# A Nanobody on RusA-like Resolvase: Reading the Interface One Residue at a Time

The target is the RusA-like resolvase from Klausavirus.

Target sequence: MMLHNPPLIIVAHVPMVDALNANKGGHWGSTSPKVKVLREQGGWLMREKHKGRNVYFERCHINVRVLFPNKDRNRDTMNYYPTSKAHVDGFIDAKLAANDHEGIVIGPHLWPTRELSGIPRIAKFIYTIHHLDSTYE

Starting nanobody, with both chains numbered sequentially from their first residue: QVQLVESGGGLVQAGGSLRLSCAASGSISSISVFGWYRQAPGKQRDFLAVINSDGNTDYADSVKGRFTISRDNAKNTAYLQMNSLKVEDTAVYYCAALSRSSFSILYWGQGTQVTVSS

A model of the two together, with the target as the first chain:
Amino acid sequence: MMLHNPPLIIVAHVPMVDALNANKGGHWGSTSPKVKVLREQGGWLMREKHKGRNVYFERCHINVRVLFPNKDRNRDTMNYYPTSKAHVDGFIDAKLAANDHEGIVIGPHLWPTRELSGIPRIAKFIYTIHHLDSTYE
Amino acid sequence: QVQLVESGGGLVQAGGSLRLSCAASGSISSISVFGWYRQAPGKQRDFLAVINSDGNTDYADSVKGRFTISRDNAKNTAYLQMNSLKVEDTAVYYCAALSRSSFSILYWGQGTQVTVSS
């Protein structure tokens, strides 16, 4: 049976109270309490994937879909990039890849969706992590 | 993996108070986030309150000022203090939790009935 490099899927539940939103003000630096919490979440999510096997990527591309708990015309998916970036930093802390250099980890790139989380006041951040170093796919 | 057991529900007169508890147990060391939800017959599950590991909270507008979420980290237990209860608060109350080690899974309790009589 032929092996292939399927993408790695990571699902994170994020209460809206914990989500970072670029339009709501506050500090987005690495020392922010919210950033530290989200980065720790990312680390634990990645460590769970390693329990079954090593999932290390030489290079990767990360897409993320944000499933909000409700429709809100004033909500822009791109404003939640800081939440997803903190998670990805956590993935790297837990050995997704060697570092977060742009040639090694590309993204996260956020994609809007009409799909909802189905859980009031809790969003889902669904990460799809693709291998990039396959020359022949 | 994680079990959540709610307690403290029951019958109470309007204007009264109840305190619900949600004890987490199983193969986890700690709970990162607790939440309380409720569901009346024929309705969707409604959000009530959430508390994270730092003690930050959020509430539904319909219960602000009447309900208070709290937690005891040593016991892996969350509480919902419900004051000034109204007949419309009658529902099954559910605890939800996210563990520190597995944010990919949202755990739910089996629910506890709260009935407010006039």
């Amino acid at each position: 049976m032929m092996l292939h490099n399927p993408p790695l899927i990571i699902v994170a539940h994020v209460p809206m109270v914990d989500a970072l939103n670029a339009n709501k003000g506050g500090h987005w630096g690495s020392t922010s309490p919210k950033v530290k919490v989200l980065r720790e979440q990312g680390g634990w999510l990645m460590r769970e994937k390693h329990k079954g096997r090593n999932v290390y990527f030489e290079r990767c591309h990360i897409n993320v879909r944000v499933l909000f708990p409700n429709k809100d015309r004033n909500r822009d998916t791109m404003n939640y990039y800081p939440t997803s970036k903190a998670h990805v930093d956590g993935f790297i802390d837990a050995k997704l890849a060697a570092n977060d250099h742009e040639g090694i980890v590309i993204g996260p790139h956020l994609w809007p969706t009409r799909e909802l989380s189905g859980i009031p006041r809790i969003a889902k951040f669904i990460y799809t992590i693709h291998h990039l170093d396959s020359t022949y796919e | 993996q994680v079990q959540l057991v709610e307690s403290g529900g029951g019958l109470v007169q309007a204007g009264g108070s109840l305190r619900l508890s949600c004890a987490a147990s199983g193969s986890i060391s700690s709970i990162s986030v607790f939440g309380w939800y409720r569901q009346a017959p024929g309705k969707q599950r409604d959000f009530l309150a959430v508390i994270n590991s730092d003690g930050n909270t959020d509430y539904a507008d319909s219960v602000k000022g009447r309900f208070t979420i709290s937690r005891d980290n040593a016991k892996n237990t969350a509480y919902l203090q419900m004051n000034s209860l109204k007949v419309e608060d009658t529902a099954v109350y559910y605890c939800a939790a996210l563990s520190r080690s597995s944010f990919s899974i949202l755990y739910w309790g089996q629910g506890t009935q709260v009935t407010v009589s006039s």

The binding labels below rest on interface scores from predicted structures, so structures and outcomes alike are computed, not measured.

## The tip of CDR3

Should F103I be considered a gain-of-binding variant by prediction?

Yes, it is predicted to gain binding, by a clear margin. Binder residue 103 lies in CDR3, where F103 packs against Q41 and L45 on a target helix while its backbone hydrogen-bonds with H13 on a target strand. In the mutant, I103 keeps those backbone bonds and both packing contacts, and adds A12. A compact, branched nonpolar side chain probably suits this mixed surface better than a flat ring. One contact goes missing nearby: the binder's R100 no longer packs on the target's W44. The substitution is carried forward, so the parent sequence now has I103.

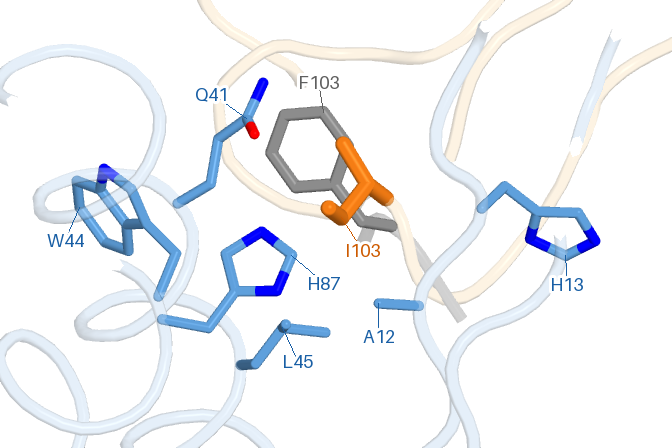
Close-up of F103I, with the old side chain in gray, the new one in orange and the target's residues, including A12, H13, Q41 and L45, in blue. Only one of the repeated predictions is pictured each time, with dashes for its possible hydrogen bonds; the text follows the consensus of the predictions, so the two can differ.

## CDR1 beside P15 and Q41

Any predicted binding penalty from S32R?

Yes, a large penalty is predicted. In the parent sequence, S32 sits in CDR1 and does little more than graze the target's Q41. With R32 in its place, the model no longer settles on a reliable way for the two proteins to dock, so there are no new contacts to interpret. The old contact is too slight to explain so large a drop. Perhaps a long, charged side chain is simply too much for a spot that held a small one. The parent sequence stays as it was.

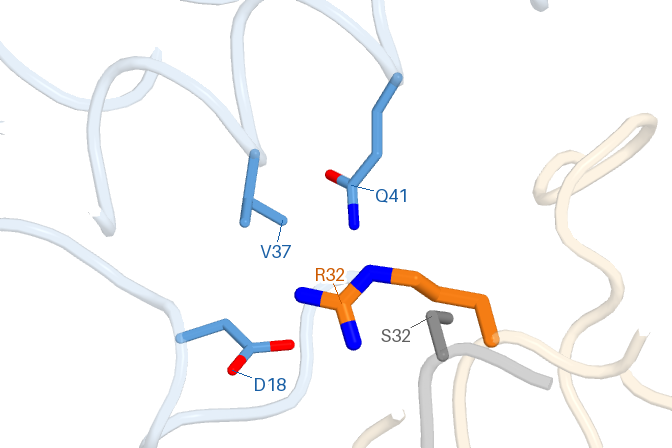
Close-up of S32R, with the target's D18, V37 and Q41 drawn.

Evaluate the effect of V33Y on the predicted affinity of the binder for the target.

Predicted affinity increases, and by a large amount. V33, also in CDR1, packs on the target's P15 alone. Y33 holds on to P15 and reaches I122 on a neighboring stretch of the target as well. Both target residues are nonpolar, so the likely benefit is the broader aromatic surface that tyrosine lays over them. The parent sequence now carries Y33 along with I103.

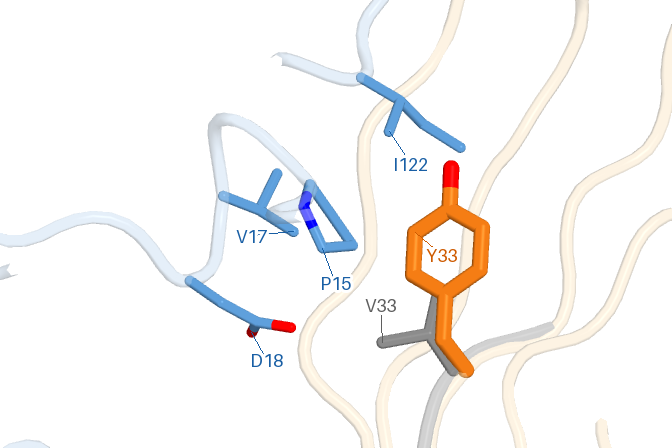
Close-up of V33Y, with the target's P15, V17, D18 and I122 drawn.

## CDR2 and CDR3, side by side

Should Y59D be considered a gain-of-binding variant by prediction?

No, predicted binding is neutral. Y59 is at the end of CDR2, on the fringe of the interface, and only brushes the target's R121. D59 does the same. An acidic residue near an arginine might be expected to help through opposite charge, but no salt bridge appears in the model, probably because the side chain stays too peripheral. The parent sequence keeps Y59.

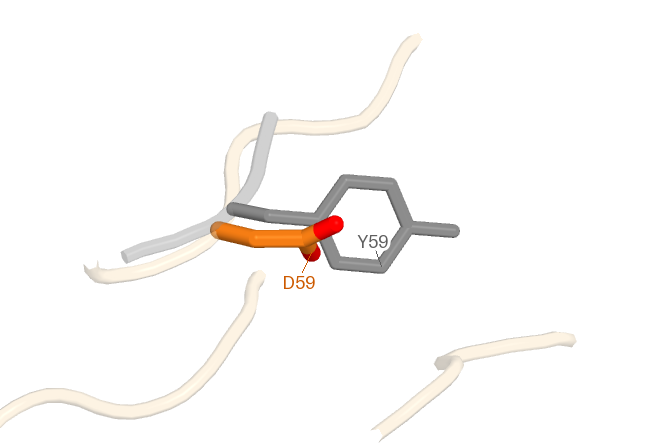
Close-up of Y59D, in which no target residue is close enough to be drawn.

Any predicted binding penalty from R100G?

Yes, and it is predicted to be large. In the current parent sequence, R100 of CDR3 forms a salt bridge with E40 on the target's helix. Glycine has no side chain to offer, and G100 makes no lasting contact with the target. The loss of a positive charge facing an acidic residue is the natural explanation, though glycine may also leave the loop more flexible. The parent sequence retains R100.

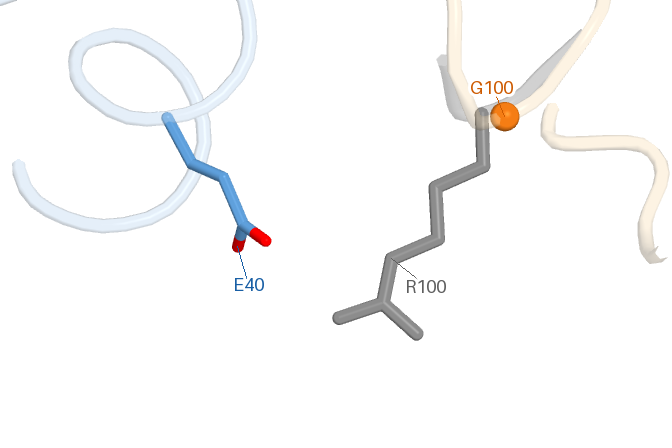
Close-up of R100G, with the target's E40 drawn.

Evaluate the effect of L98A on the predicted affinity of the binder for the target.

Predicted affinity decreases sharply. L98, at the start of CDR3, packs on H13 and P15 of the target. Alanine is too short to keep either contact. The model does show some compensation elsewhere in the binder: the side chain of Y33 hydrogen-bonds to the backbone of H13, and V50 packs on P15. These gains evidently don't make up the difference, which suggests that the nonpolar bulk of leucine matters here. L98 stays in the parent sequence.

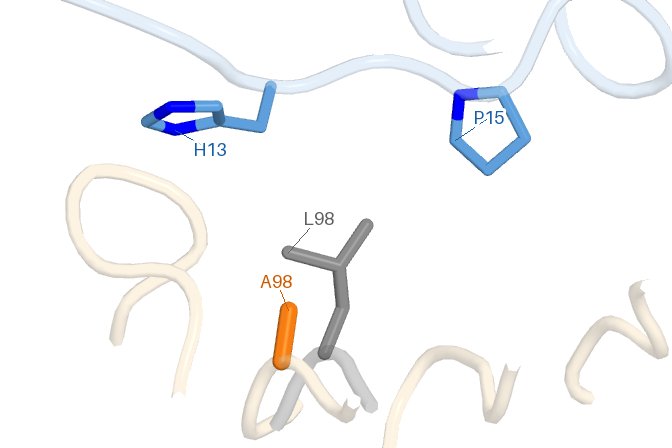
Close-up of L98A, with the target's H13 and P15 drawn.

Should D58I be considered a gain-of-binding variant by prediction?

No, it is predicted to lose binding, and heavily. D58 in CDR2 forms a salt bridge with the target's R121. Isoleucine carries no charge and can't replace that bond, and the model fails to place the mutant on the target with any certainty. The likeliest reading is that R121 needs its acidic partner. D58 remains in the parent sequence.

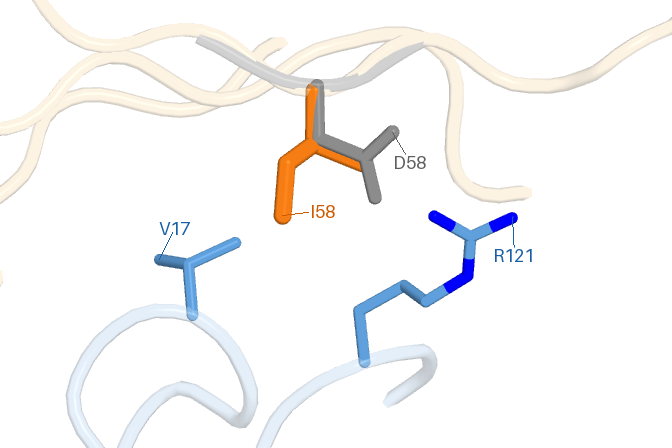
Close-up of D58I, the variant laid onto the earlier design's pose, with the target's V17 and R121 drawn.

Any predicted binding penalty from N52R?

None, and no bonus either. N52 in CDR2 hydrogen-bonds to D18, an acidic residue on a target helix. R52 meets the same residue through a salt bridge. One polar partnership replaces another, and in the prediction they appear to be worth about the same. An added charge pair is therefore no guarantee of tighter predicted binding. The parent sequence keeps N52.

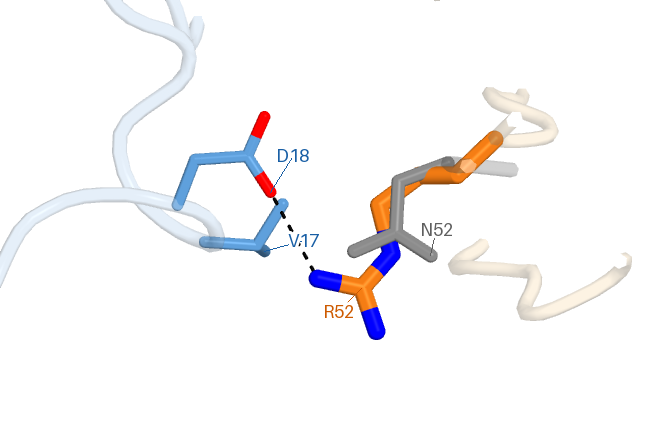
Close-up of N52R, with the target's V17 and D18 drawn.

Evaluate the effect of Y59L on the predicted affinity of the binder for the target.

There is no discernible effect on predicted affinity. Y59 begins with only a glancing contact with the target's R121, and L59 has no stable contact at all. Since so little was there to lose, a nonpolar residue is probably tolerated for the same reason that the acidic D59 was: the position sits at the margin. Y59 stays in place.

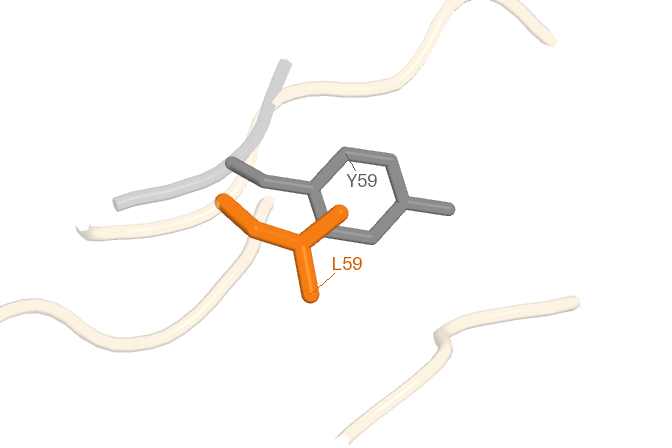
Close-up of Y59L, in which no target residue is close enough to be drawn.

## Along CDR3, with a return to CDR2

Should S104F be considered a gain-of-binding variant by prediction?

No, a large loss of binding is predicted. S104 in CDR3 has two ties to the target: its backbone hydrogen-bonds to H13, and it also hydrogen-bonds to E48. The model finds no dependable docking for the F104 mutant, so neither tie can be counted on. Phenylalanine is much larger than serine and has no hydroxyl, and either difference could be responsible. The parent sequence keeps S104.

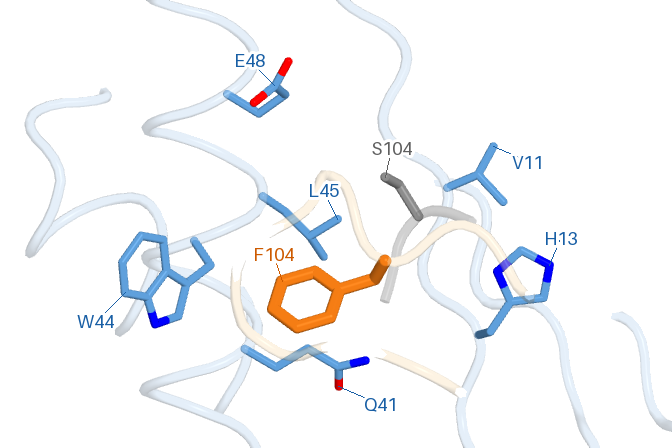
Close-up of S104F, with the target's V11, H13, Q41, W44, L45 and E48 drawn.

Any predicted binding penalty from S101V?

None, and no bonus either. S101, another CDR3 residue, packs on the target's W44, and V101 packs on it too. Valine offers more nonpolar surface to the tryptophan, yet the prediction doesn't reward it. Presumably the contact is already adequate with a small side chain of either kind. The parent sequence is unchanged.

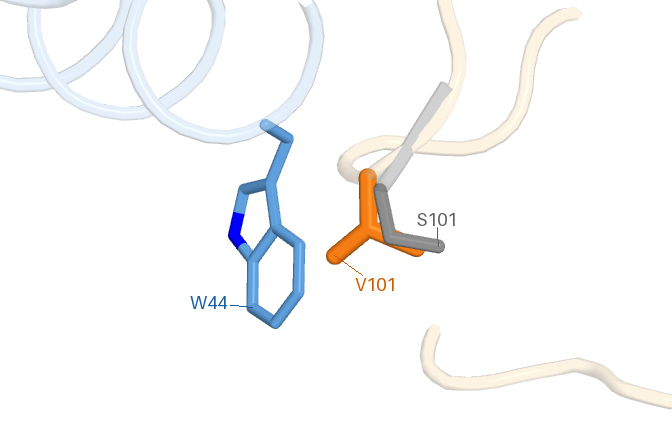
Close-up of S101V, with the target's W44 drawn.

Evaluate the effect of N52D on the predicted affinity of the binder for the target.

Predicted affinity decreases greatly. The parent sequence's N52 hydrogen-bonds to the target's D18. Aspartate is nearly the same size as asparagine but is normally negatively charged, as is D18. The model has no trustworthy placement for this mutant, and repulsion between like charges is the probable reason. The earlier N52R mutant fits the same picture, because its positive charge was tolerated. N52 is retained.

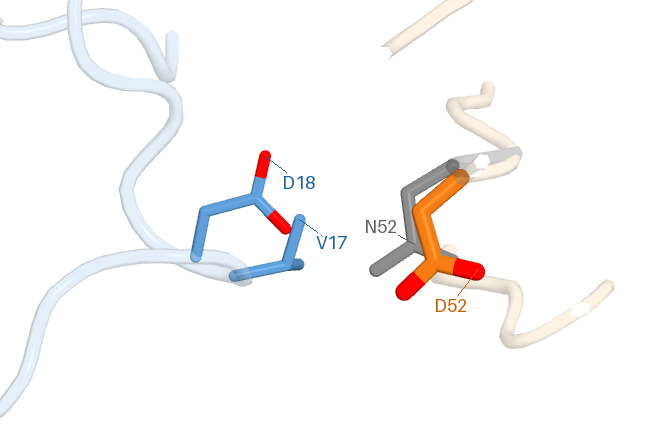
Close-up of N52D, the variant laid onto the earlier design's pose, with the target's V17 and D18 drawn.

Should I105S be considered a gain-of-binding variant by prediction?

No, it is predicted to lose binding by a wide margin. This result is harder to read, because I105 in CDR3 hardly meets the target's H13, and S105 makes the same faint contact. The contacts therefore don't explain the drop. Serine is smaller and more polar than isoleucine, so the cause may lie in how the loop holds its shape, but that is only a guess. I105 stays.

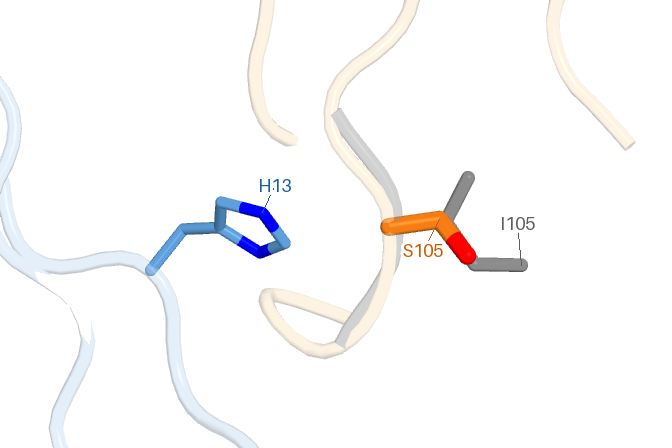
Close-up of I105S, with the target's H13 drawn.

Any predicted binding penalty from R100H?

None; a clear bonus is predicted instead. R100 holds the target's E40 through a salt bridge. H100 hydrogen-bonds to E40 and also packs on V37 and Q41, its neighbors on the same helix. Histidine seems to combine a polar link with a flat ring that can rest against the helix, and that pairing may outweigh the lost salt bridge. The parent sequence now carries H100 together with Y33 and I103.

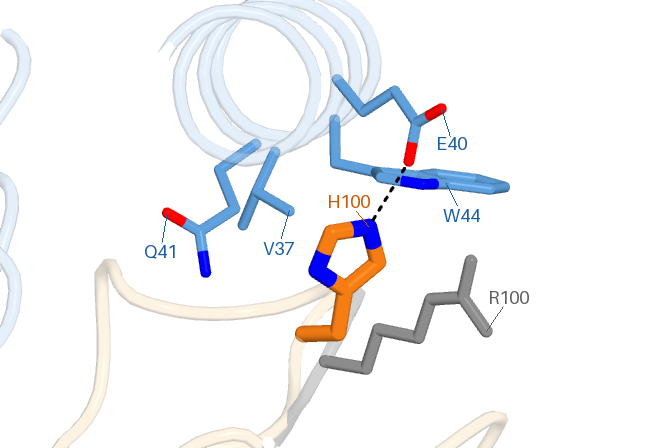
Close-up of R100H, with the target's V37, E40, Q41 and W44 drawn.

Evaluate the effect of H100Y on the predicted affinity of the binder for the target.

Predicted affinity decreases by a large amount. H100 in the parent sequence packs on the target's V37 and Q41 and hydrogen-bonds to E40. Y100 packs on E40 and W44 instead, giving up both V37 and Q41 as well as the hydrogen bond. An aromatic ring alone is apparently not enough at this position; the polar link to E40 seems to matter too. H100 is kept.

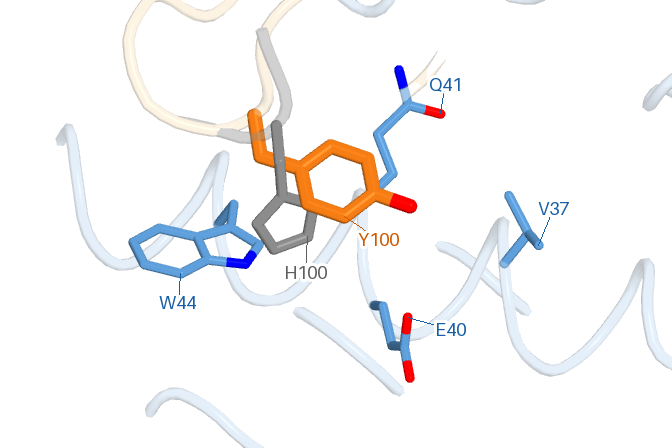
Close-up of H100Y, the old binder laid onto the new pose, with the target's V37, E40, Q41 and W44 drawn.

Should I105T be considered a gain-of-binding variant by prediction?

No, predicted binding is neutral. Like I105 before it, T105 makes only a marginal contact with the target's H13. Set beside the costly I105S, this is informative: threonine is polar like serine, so polarity alone is unlikely to be the problem. Threonine does share isoleucine's branching next to the backbone, which may be the feature that counts, although the contacts can't confirm it. The parent sequence keeps I105.

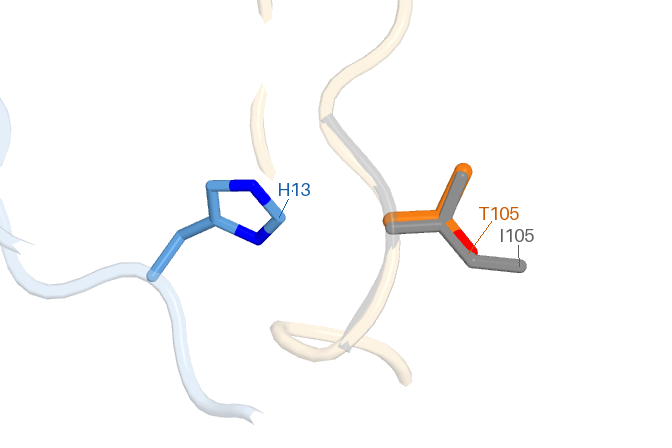
Close-up of I105T, with the target's H13 drawn.

Any predicted binding penalty from L98R?

Yes, a severe one is predicted. L98 packs on the target's H13 and P15, and with R98 the model can't commit to any arrangement of the two proteins. Arginine is long enough to reach the surface, so size is not what it lacks. A charged side chain is probably a poor replacement for a nonpolar one in this contact. L98 stays in the parent sequence.

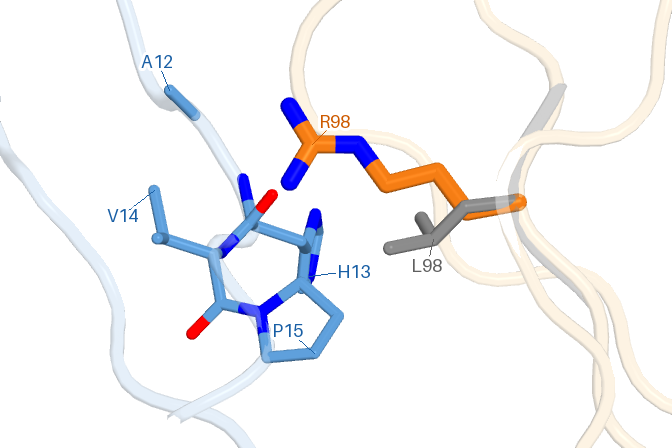
Close-up of L98R, the variant laid onto the earlier design's pose, with the target's A12, H13, V14 and P15 drawn.

## CDR1 at P15 and I122

Evaluate the effect of Y33F on the predicted affinity of the binder for the target.

There is no discernible effect on predicted affinity. Y33 packs on the target's P15 and I122, and F33 packs on the same two residues. The binder's N52 also picks up packing on the target's V17, with no visible benefit to the outcome. The two side chains differ only by a hydroxyl, so the aromatic ring is probably what does the work here. The parent sequence keeps Y33.

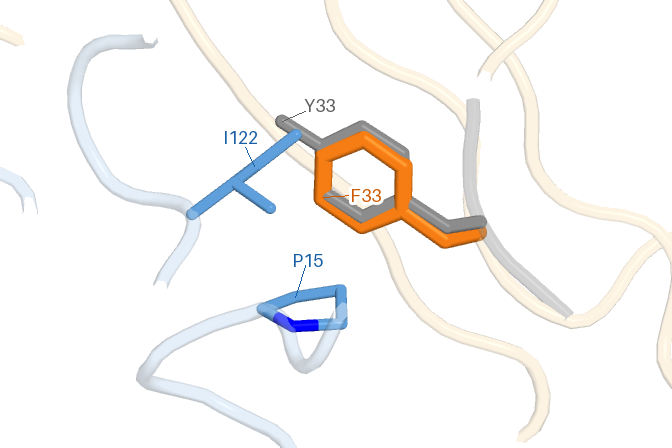
Close-up of Y33F, with the target's P15 and I122 drawn.

## The whole interface

The best design overall is the starting nanobody with V33Y/R100H/F103I, and it is predicted to bind far better than the start.

Final sequence: QVQLVESGGGLVQAGGSLRLSCAASGSISSISYFGWYRQAPGKQRDFLAVINSDGNTDYADSVKGRFTISRDNAKNTAYLQMNSLKVEDTAVYYCAALSHSSISILYWGQGTQVTVSS

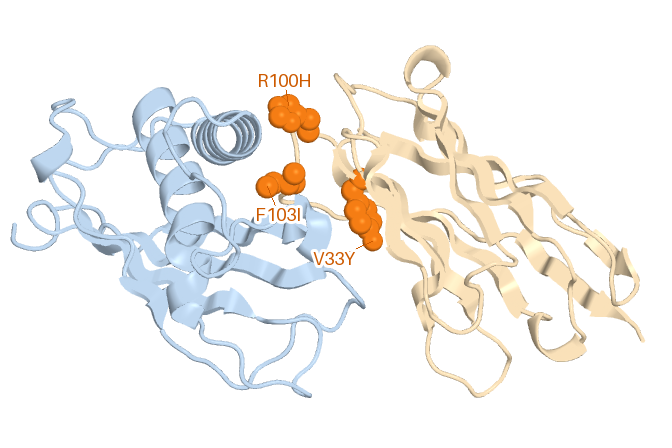
The whole final complex, with the target in pale blue, the binder in pale orange and the side chains that differ from the start shown as orange spheres.

What does this target want from a binder? The predictions favor a nonpolar center with well-matched polar contacts around it. At binder position 33, they favor an aromatic ring over P15 and I122, with or without a hydroxyl. At 98, they favor leucine against H13 and P15; shortening it or giving it a charge is costly. At 103, isoleucine is preferred to phenylalanine, resting on A12, Q41 and L45 while its backbone bonds with H13.

The target's charged residues call for matching partners. Position 58 should stay acidic to face R121, at least in preference to a nonpolar residue. Position 52, opposite D18, accepts neutral asparagine or positive arginine, but a negative charge should be avoided. Position 100 does best with histidine, which combines a polar link to E40 with packing on V37 and Q41. Arginine is the next best of those tried, while glycine and tyrosine fare badly.

Some positions call mainly for restraint. Bulky replacements look risky at 32 and 104, though only one was tried at each. Position 105 tolerates threonine but not serine, for reasons the contacts leave open. Positions 59 and 101 accept the changes tried without gain or loss, so they are poor places to look for improvement but may offer freedom for other design needs.